Designing a minibinder for a bacterial ArsR family transcriptional regulator

This site on a bacterial ArsR family transcriptional regulator mixes greasy helical surface with charged side chains, a loop and a short strand. A binder must cover the nonpolar parts while compensating any polar groups it takes away from water.

Target: MSVRRLHIGIRNAAERSTALREAMRRVASGDRPAEKAGLYFENIEELRRILTEKRLELLFAISRHRPESVHQLAGLVERDYKNVNTDITLLHGLGLVTLETKAGKGRAQVPKVPYDEIQVTIDLRNQRPAHAA

Starting binder: QDEAEFEETVDRVLDHYFPYFPPDEILEIILKRFGKSPDSFESKGEREKFIERILKVFDKWESR

A model of the two together, with the target as the first chain:
């Protein structure tokens, strides 16, 4: 059984464009996708802005404690439910959290982390600093 | 009109997913919005034509 790993890296817009065009060509020809699951941020500042310490704490809490609802999760991390739900929605949109609706009248959403490990790679050789528009 | 809806659908996926997501996932999401997957095409030619339509929209989207 292999470790489920998510790769996080830095990839500028030109690199993302090239990668998407190549993925299109591979699928058109019938070749298998080659790229691992991952997230790519424009630069380090974007990565830090999106994946804050408090949001990463949610991932740890979900993985370690397996809460049965977002409400239970909020209690575990001692944060306001509304703020935790906002963070969970963002993490869900990035694919870092999945939400499963429990059967029954409560319809609680159960947050889960679909990875065992998150690996962040910063390539020091490939230095193209982001420029603010 | 059918082409305009095609472009709008692809544009929305690109607007939302292109900044962060891996390319194979973006492409799968686009295909799914049209009820398709890489394996669902009846022929290689049909798949190639459909991907080419997506590529043309991406070219246009990127040039903005």
């Amino acid at each position: 059984m292999s470790v489920r790993r998510l790769h996080i890296g830095i990839r500028n817009a030109a690199e993302r464009s090239t990668a998407l065009r190549e993925a299109m060509r591979r699928v058109a020809s019938g070749d298998r996708p080659a790229e691992k699951a991952g997230l790519y941020f424009e630069n380090i500042e974007e990565l830090r802005r999106i994946l804050t310490e408090k949001r990463l704490e949610l991932l740890f809490a979900i993985s370690r404690h397996r809460p049965e609802s977002v409400h239970q999760l909020a209690g575990l991390v001692e944060r306001d439910y509304k703020n935790v739900n906002t963070d969970i929605t963002l993490l869900h949109g990035l694919g870092l959290v999945t939400l499963e609706t429990k059967a029954g009248k409560g319809r609680a959403q159960v947050p889960k982390v679909p990875y065992d490990e998150i690996q962040v790679t910063i390539d020091l050789r490939n230095q193209r600093p982001a420029h603010a528009a | 009109q059918d082409e305009a809806e095609f472009e709008e659908t692809v544009d929305r996926v690109l607007d939302h997913y292109f900044p962060y997501f891996p390319p194979d996932e973006i492409l799968e999401i686009i295909l799914k919005r049209f009820g398709k997957s890489p394996d669902s095409f009846e022929s290689k030619g049909e798949r190639e034509k459909f991907i080419e339509r997506i590529l043309k929209v991406f070219d246009k989207w990127e040039s903005r």

All structures and binding outcomes here are computed predictions, with no experimental measurement behind them.

The 64-residue binder starts with three helices meeting the target helix that runs through Leu20 and Met24, while the loop after its first helix lies along target Gly38 to Phe41. Each candidate makes replacements in the binder and is compared with the parent, the best design so far. The parent changes only when a candidate improves on it.

1. Problem: What follows from Phe18→Lys/Ile51→Leu? Solution: Predicted binding is reduced. Binder Phe18, in the first helix, lies against target Arg16, Ser17 and Leu20, whereas lysine finds no lasting partner. In the binder's third helix, Leu51 keeps target Val27 and Ala28 but misses Met24. Either loss of nonpolar contact could be responsible.

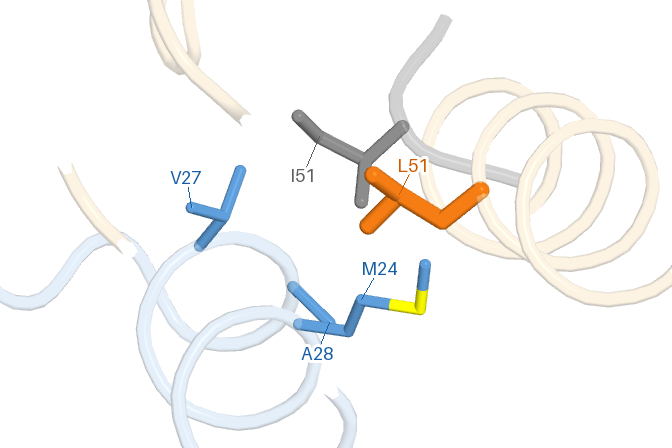
Ile51→Leu, with the old side chain gray, the new one orange, and target Met24, Val27 and Ala28 blue. Throughout, dashed lines are the polar contacts of just the one model drawn; the text goes by what most predictions agree on, which may be fewer bonds.

2. Problem: How does Pro22→Glu/Pro38→Phe fare? Solution: The pair is predicted to be advantageous and is carried forward. Where the loop proline merely touched target Gly38, binder Glu22 pairs with its backbone, hydrogen bonds to target Tyr40 and forms a salt bridge with Arg11. Unlike proline, glutamate has a backbone NH to offer a strand. In another loop, binder Phe38 keeps target Val27 and adds Pro33, so either replacement may contribute.

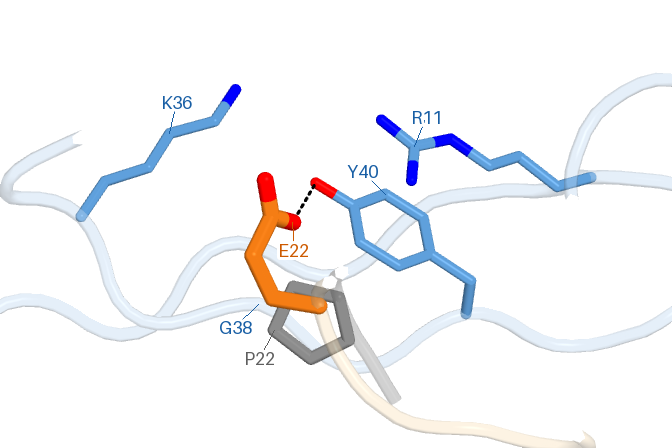
Pro22→Glu beside target Arg11, Lys36, Gly38 and Tyr40.

3. Problem: What does Phe18→Met/Glu62→Pro do? Solution: The predicted effect is strongly negative. Methionine still meets target Arg16 and Leu20 but leaves Ser17. Proline gives up the glutamate's hydrogen bond to target Ser17 and salt bridge with Arg21, and may also disturb the end of the third helix.

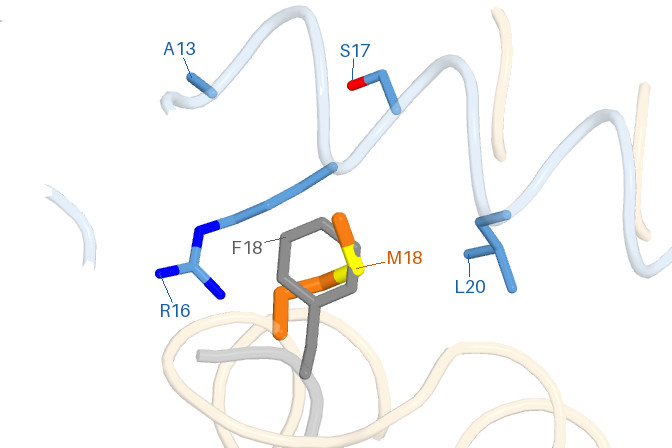
Phe18→Met beside target Arg16, Ser17 and Leu20.

4. Problem: What happens with Tyr20→Met? Solution: This candidate is less likely to bind, by the model. Methionine preserves the loop's backbone bond with target Tyr40 and its contact with Phe41 and Leu94, but loses the hydrogen bond to Glu46. Nonpolar bulk apparently cannot stand in for a ring bearing a hydroxyl.

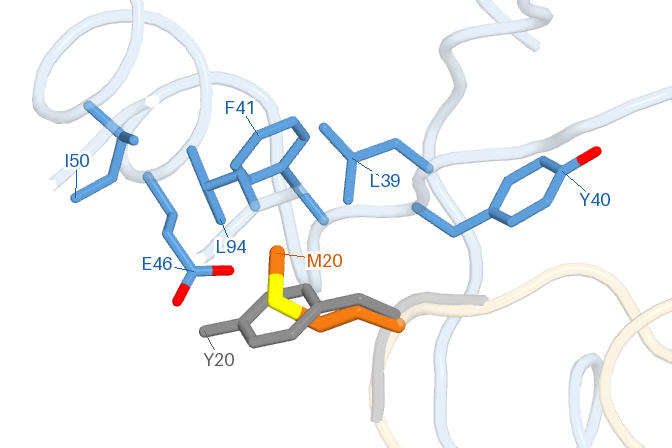
Tyr20→Met among target Tyr40, Phe41, Glu46 and Leu94.

5. Problem: What is the effect of Ile54→Leu? Solution: Predicted binding is essentially unchanged, and the parent stays. Both isomers reach target Met24 from the third helix, suggesting that their branching matters little here.

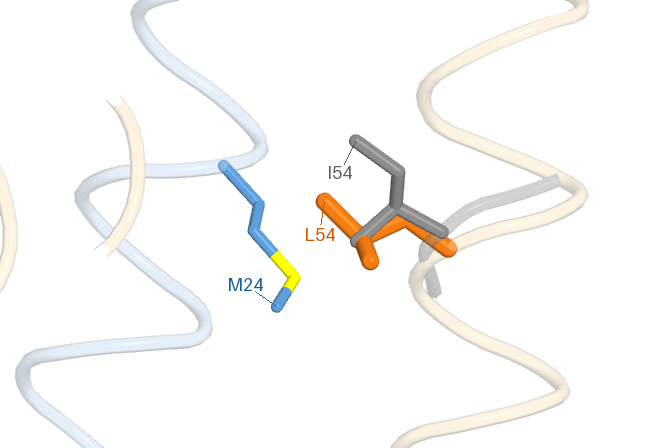
Ile54→Leu beside target Met24.

6. Problem: What comes of Phe18→Ser/Glu48→Trp? Solution: The pair is predicted to be severely damaging. The binder cannot be placed reliably, so its new contacts are unknown. Serine removes the ring that covered target Leu20, and tryptophan may be too large where the third helix meets target Ala28.

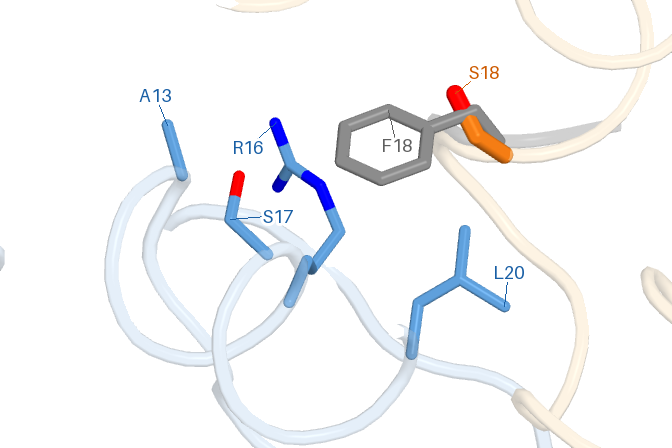
Phe18→Ser with target Arg16, Ser17 and Leu20.

7. Problem: How does Glu25→Pro/Leu55→Phe compare with the parent? Solution: Predicted binding is reduced. Binder Glu25 only grazed target Ala37 and Gly38, and phenylalanine meets target Arg21 and Met24 as leucine did, so the contacts explain little. Proline might strain the second helix, or the ring might fit less well.

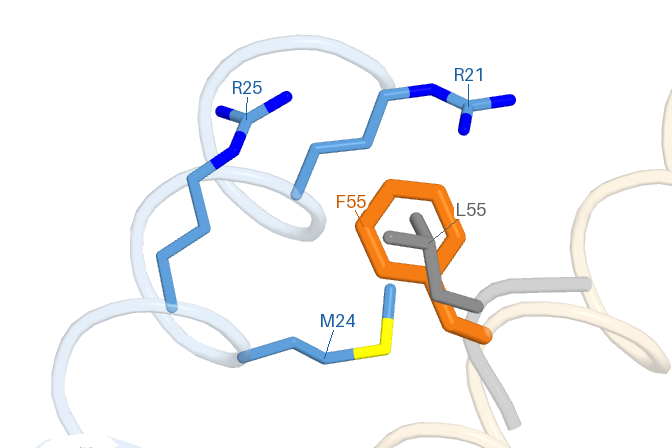
Leu55→Phe beside target Arg21, Met24 and Arg25.

8. Problem: What does Tyr20→Glu do? Solution: Predicted binding is sharply reduced. The backbone bond with target Tyr40 survives, but Phe41 and Leu94 lose their contact with this side chain. An acid now sits beside target Glu46, probably turning a hydrogen bond into repulsion.

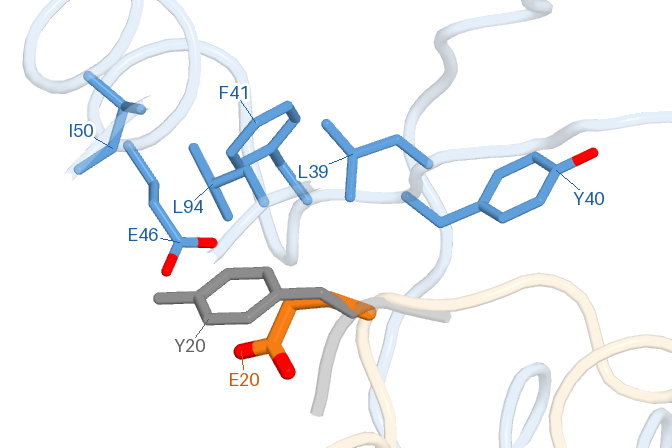
Tyr20→Glu among target Tyr40, Phe41, Glu46 and Leu94.

9. Problem: What follows from Pro23→Tyr/Glu48→Leu? Solution: The candidate is far less likely to bind, by the model, and no dependable bound arrangement emerges. In the parent, Pro23 starts the second helix against target Ala19 and Leu20, where tyrosine may lack room. This candidate alone cannot separate that from the change beside target Ala28.

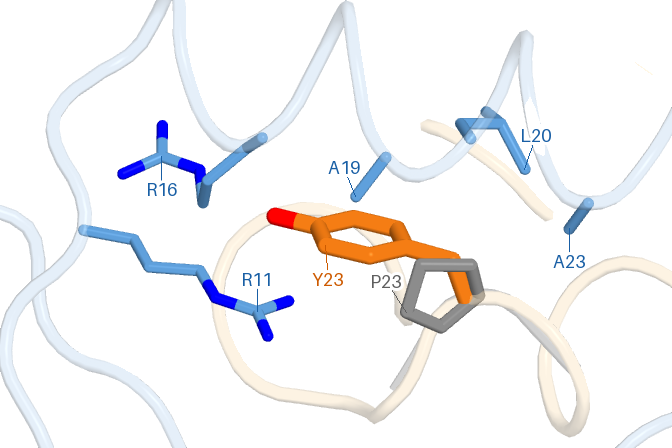
Pro23→Tyr with target Ala19, Leu20 and Ala23.

10. Problem: How does Phe18→Trp/Leu27→Ser fare? Solution: The predicted effect is negative. Tryptophan retains the phenylalanine's partners. Binder Leu27, in the second helix, spanned target Leu20, Ala23 and Met24, while serine reaches only Met24, which also loses contact with binder Phe58. Thinner cover of this greasy patch is a plausible cause, though tryptophan may share the blame.

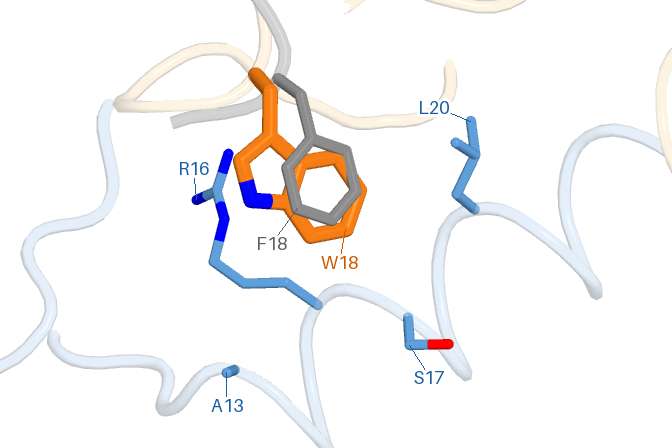
Phe18→Trp beside target Arg16, Ser17 and Leu20.

11. Problem: What happens with Pro23→Ala/Glu48→Leu? Solution: The pair is predicted to be tolerated, without displacing the parent. Alanine keeps target Ala19 and Leu20, and leucine keeps Ala28. Candidate 9 differs only at binder position 23, which pins its predicted loss on tyrosine, probably through crowding.

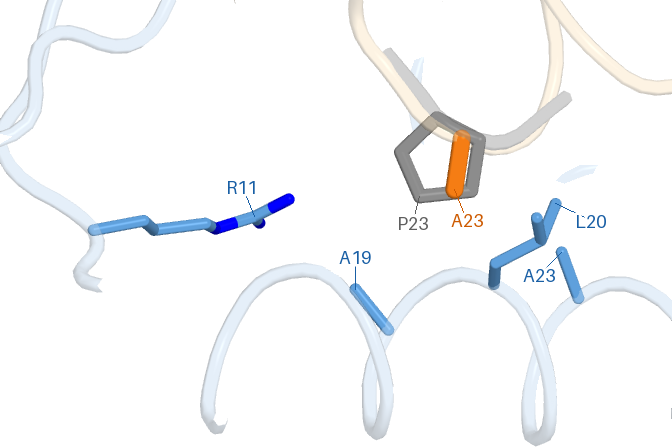
Pro23→Ala beside target Ala19, Leu20 and Ala23.

12. Problem: What comes of Phe18→Tyr/Pro23→Leu? Solution: Predicted binding is greatly reduced, leaving no trustworthy complex to inspect. Leucine crowding target Ala19 and Leu20 would fit the earlier results at binder position 23, but the added tyrosine hydroxyl is not tested separately.

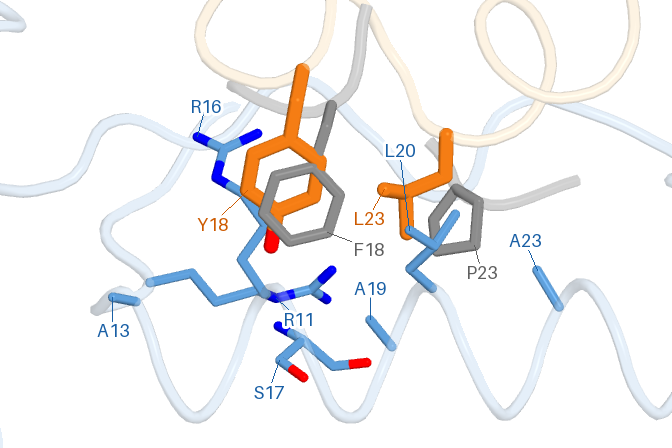
Phe18→Tyr/Pro23→Leu with target Arg16, Ser17, Ala19 and Leu20.

13. Problem: What is the effect of Asp24→Glu? Solution: The predicted effect is about neutral, so aspartate stays. From the second helix, the longer acid keeps the salt bridge with target Arg26 and contact with Pro33. It drops a hydrogen bond to the target's Ala34 backbone, while binder Glu22 trades its backbone bond with target Gly38 for a salt bridge with Lys36.

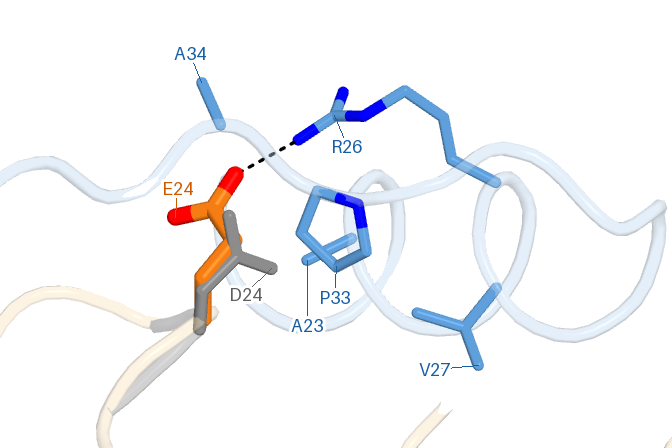
Asp24→Glu beside target Arg26, Pro33 and Ala34.

14. Problem: What does Glu28→Leu do? Solution: Predicted binding is improved, and this candidate becomes the parent. The glutamate had no consistent partner, whereas leucine extends from the second helix onto target Pro33. Binder Phe38 also gains target Gly30 and Asp31. Leucine suits proline's nonpolar ring and may help settle this target loop against the binder.

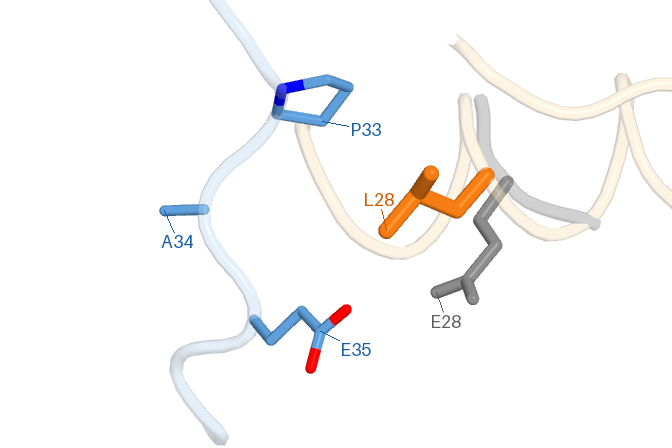
Glu28→Leu beside target Pro33, Ala34 and Glu35.

15. Problem: What follows from Phe18→Tyr/Pro19→Lys? Solution: The predicted effect is positive, and both replacements are kept. Tyrosine still rests on target Arg16 and Leu20 and now hydrogen bonds to the Ser17 backbone. The loop proline hardly met the target, but lysine makes a backbone hydrogen bond to target Arg16 and a salt bridge with Glu46. Credit cannot be divided, though leucine now looks the likelier culprit in candidate 12.

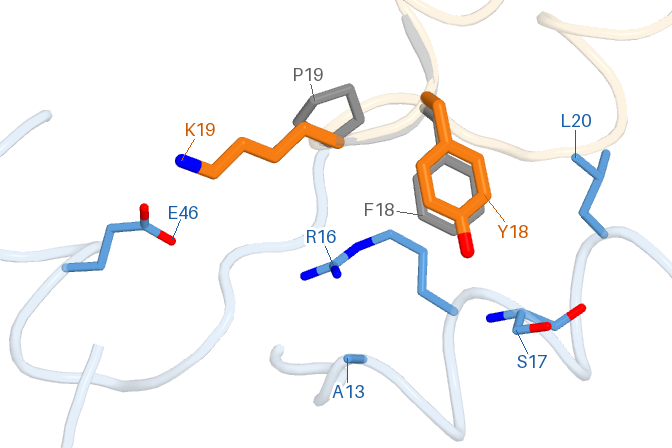
Phe18→Tyr/Pro19→Lys with target Arg16, Ser17, Leu20 and Glu46.

16. Problem: How does Glu22→Tyr/Ile51→Val compare with the parent? Solution: Predicted binding is about unchanged, and neither replacement is kept. Tyrosine preserves the backbone pairing with target Gly38 and adds contact with His7, Lys36 and Leu39. However, the hydrogen bond to target Tyr40 goes, as does the bridge from binder Lys19 to target Glu46, so gains and losses may cancel. Valine, like isoleucine, meets target Met24 and Ala28.

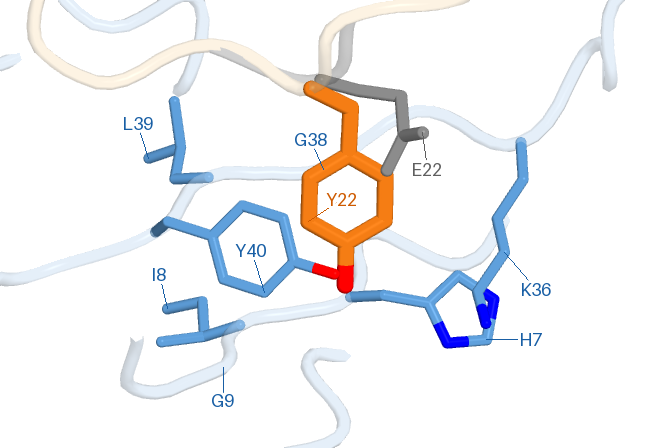
Glu22→Tyr among target His7, Lys36, Gly38, Leu39 and Tyr40.

17. Problem: What happens with Asp24→Leu? Solution: The replacement is predicted to be damaging. Leucine touches target Pro33 and Glu35 but forfeits the Arg26 salt bridge and the hydrogen bond to the Ala34 backbone. Since glutamate lost that hydrogen bond without a clear penalty, the missing charge is the likelier cause.

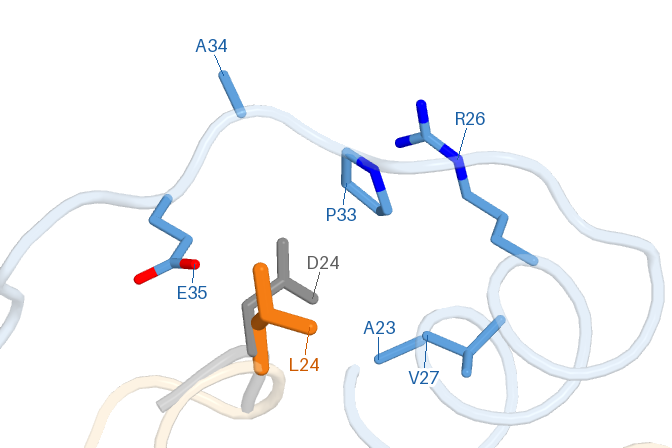
Asp24→Leu beside target Arg26, Pro33, Ala34 and Glu35.

18. Problem: How does Pro23→Ala fare on its own? Solution: It is predicted to be tolerated, and the parent keeps proline. Alanine again meets target Ala19 and Leu20, suggesting that small size matters more here than proline's ring.

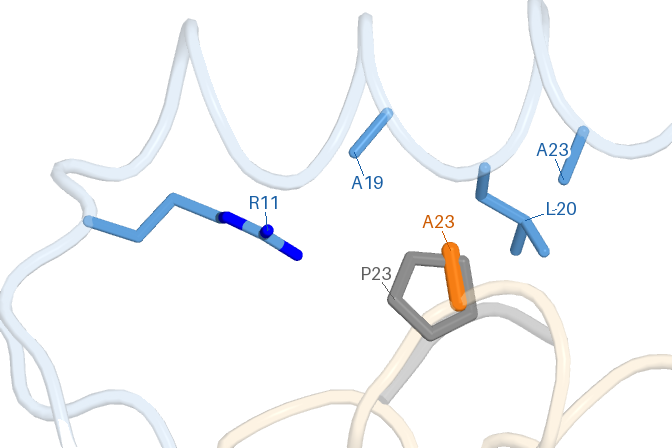
Pro23→Ala with target Arg11, Ala19, Leu20 and Ala23.

The best design is candidate 15, carrying Phe18→Tyr/Pro19→Lys/Pro22→Glu/Glu28→Leu/Pro38→Phe. Its predicted binding is greatly improved over the start, and its interface is modelled with confidence.

Final binder: QDEAEFEETVDRVLDHYYKYFEPDEILLIILKRFGKSFDSFESKGEREKFIERILKVFDKWESR

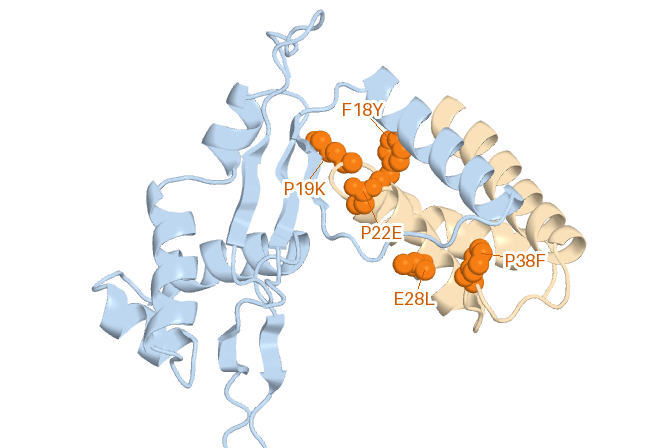
The final complex, with the target pale blue, the binder pale orange, and side chains that differ from the start as orange spheres.

The predictions favor a binder that covers the target helix while engaging the neighboring strand and loop. Along the strand, binder Tyr20 pairs with the backbone of target Tyr40, lies on Phe41 and Leu94, and hydrogen bonds to Glu46. Binder position 22 can pair with target Gly38 as either glutamate or tyrosine. The best design also has an aromatic ring at 18 and lysine at 19, though neither position is varied alone.

Toward the target loop, the predictions favor an acid at binder position 24 for target Arg26, and leucine at 28, probably helped by phenylalanine at 38, for target Pro33. Binder position 23 is best kept small, as proline or alanine. Nonpolar side chains at binder positions 27, 51, 54, 55 and 58 surround target Met24, with acids at 59 and 62 pairing with target Arg21.

The changes to avoid, by the model, are losing binder Tyr20, especially to an acid, adding bulk at 23 and removing the charge at 24. Less certainly, because they appear only in pairs, the predictions also disfavor nonaromatic residues at 18, serine at 27, and proline at helical positions 25 and 62.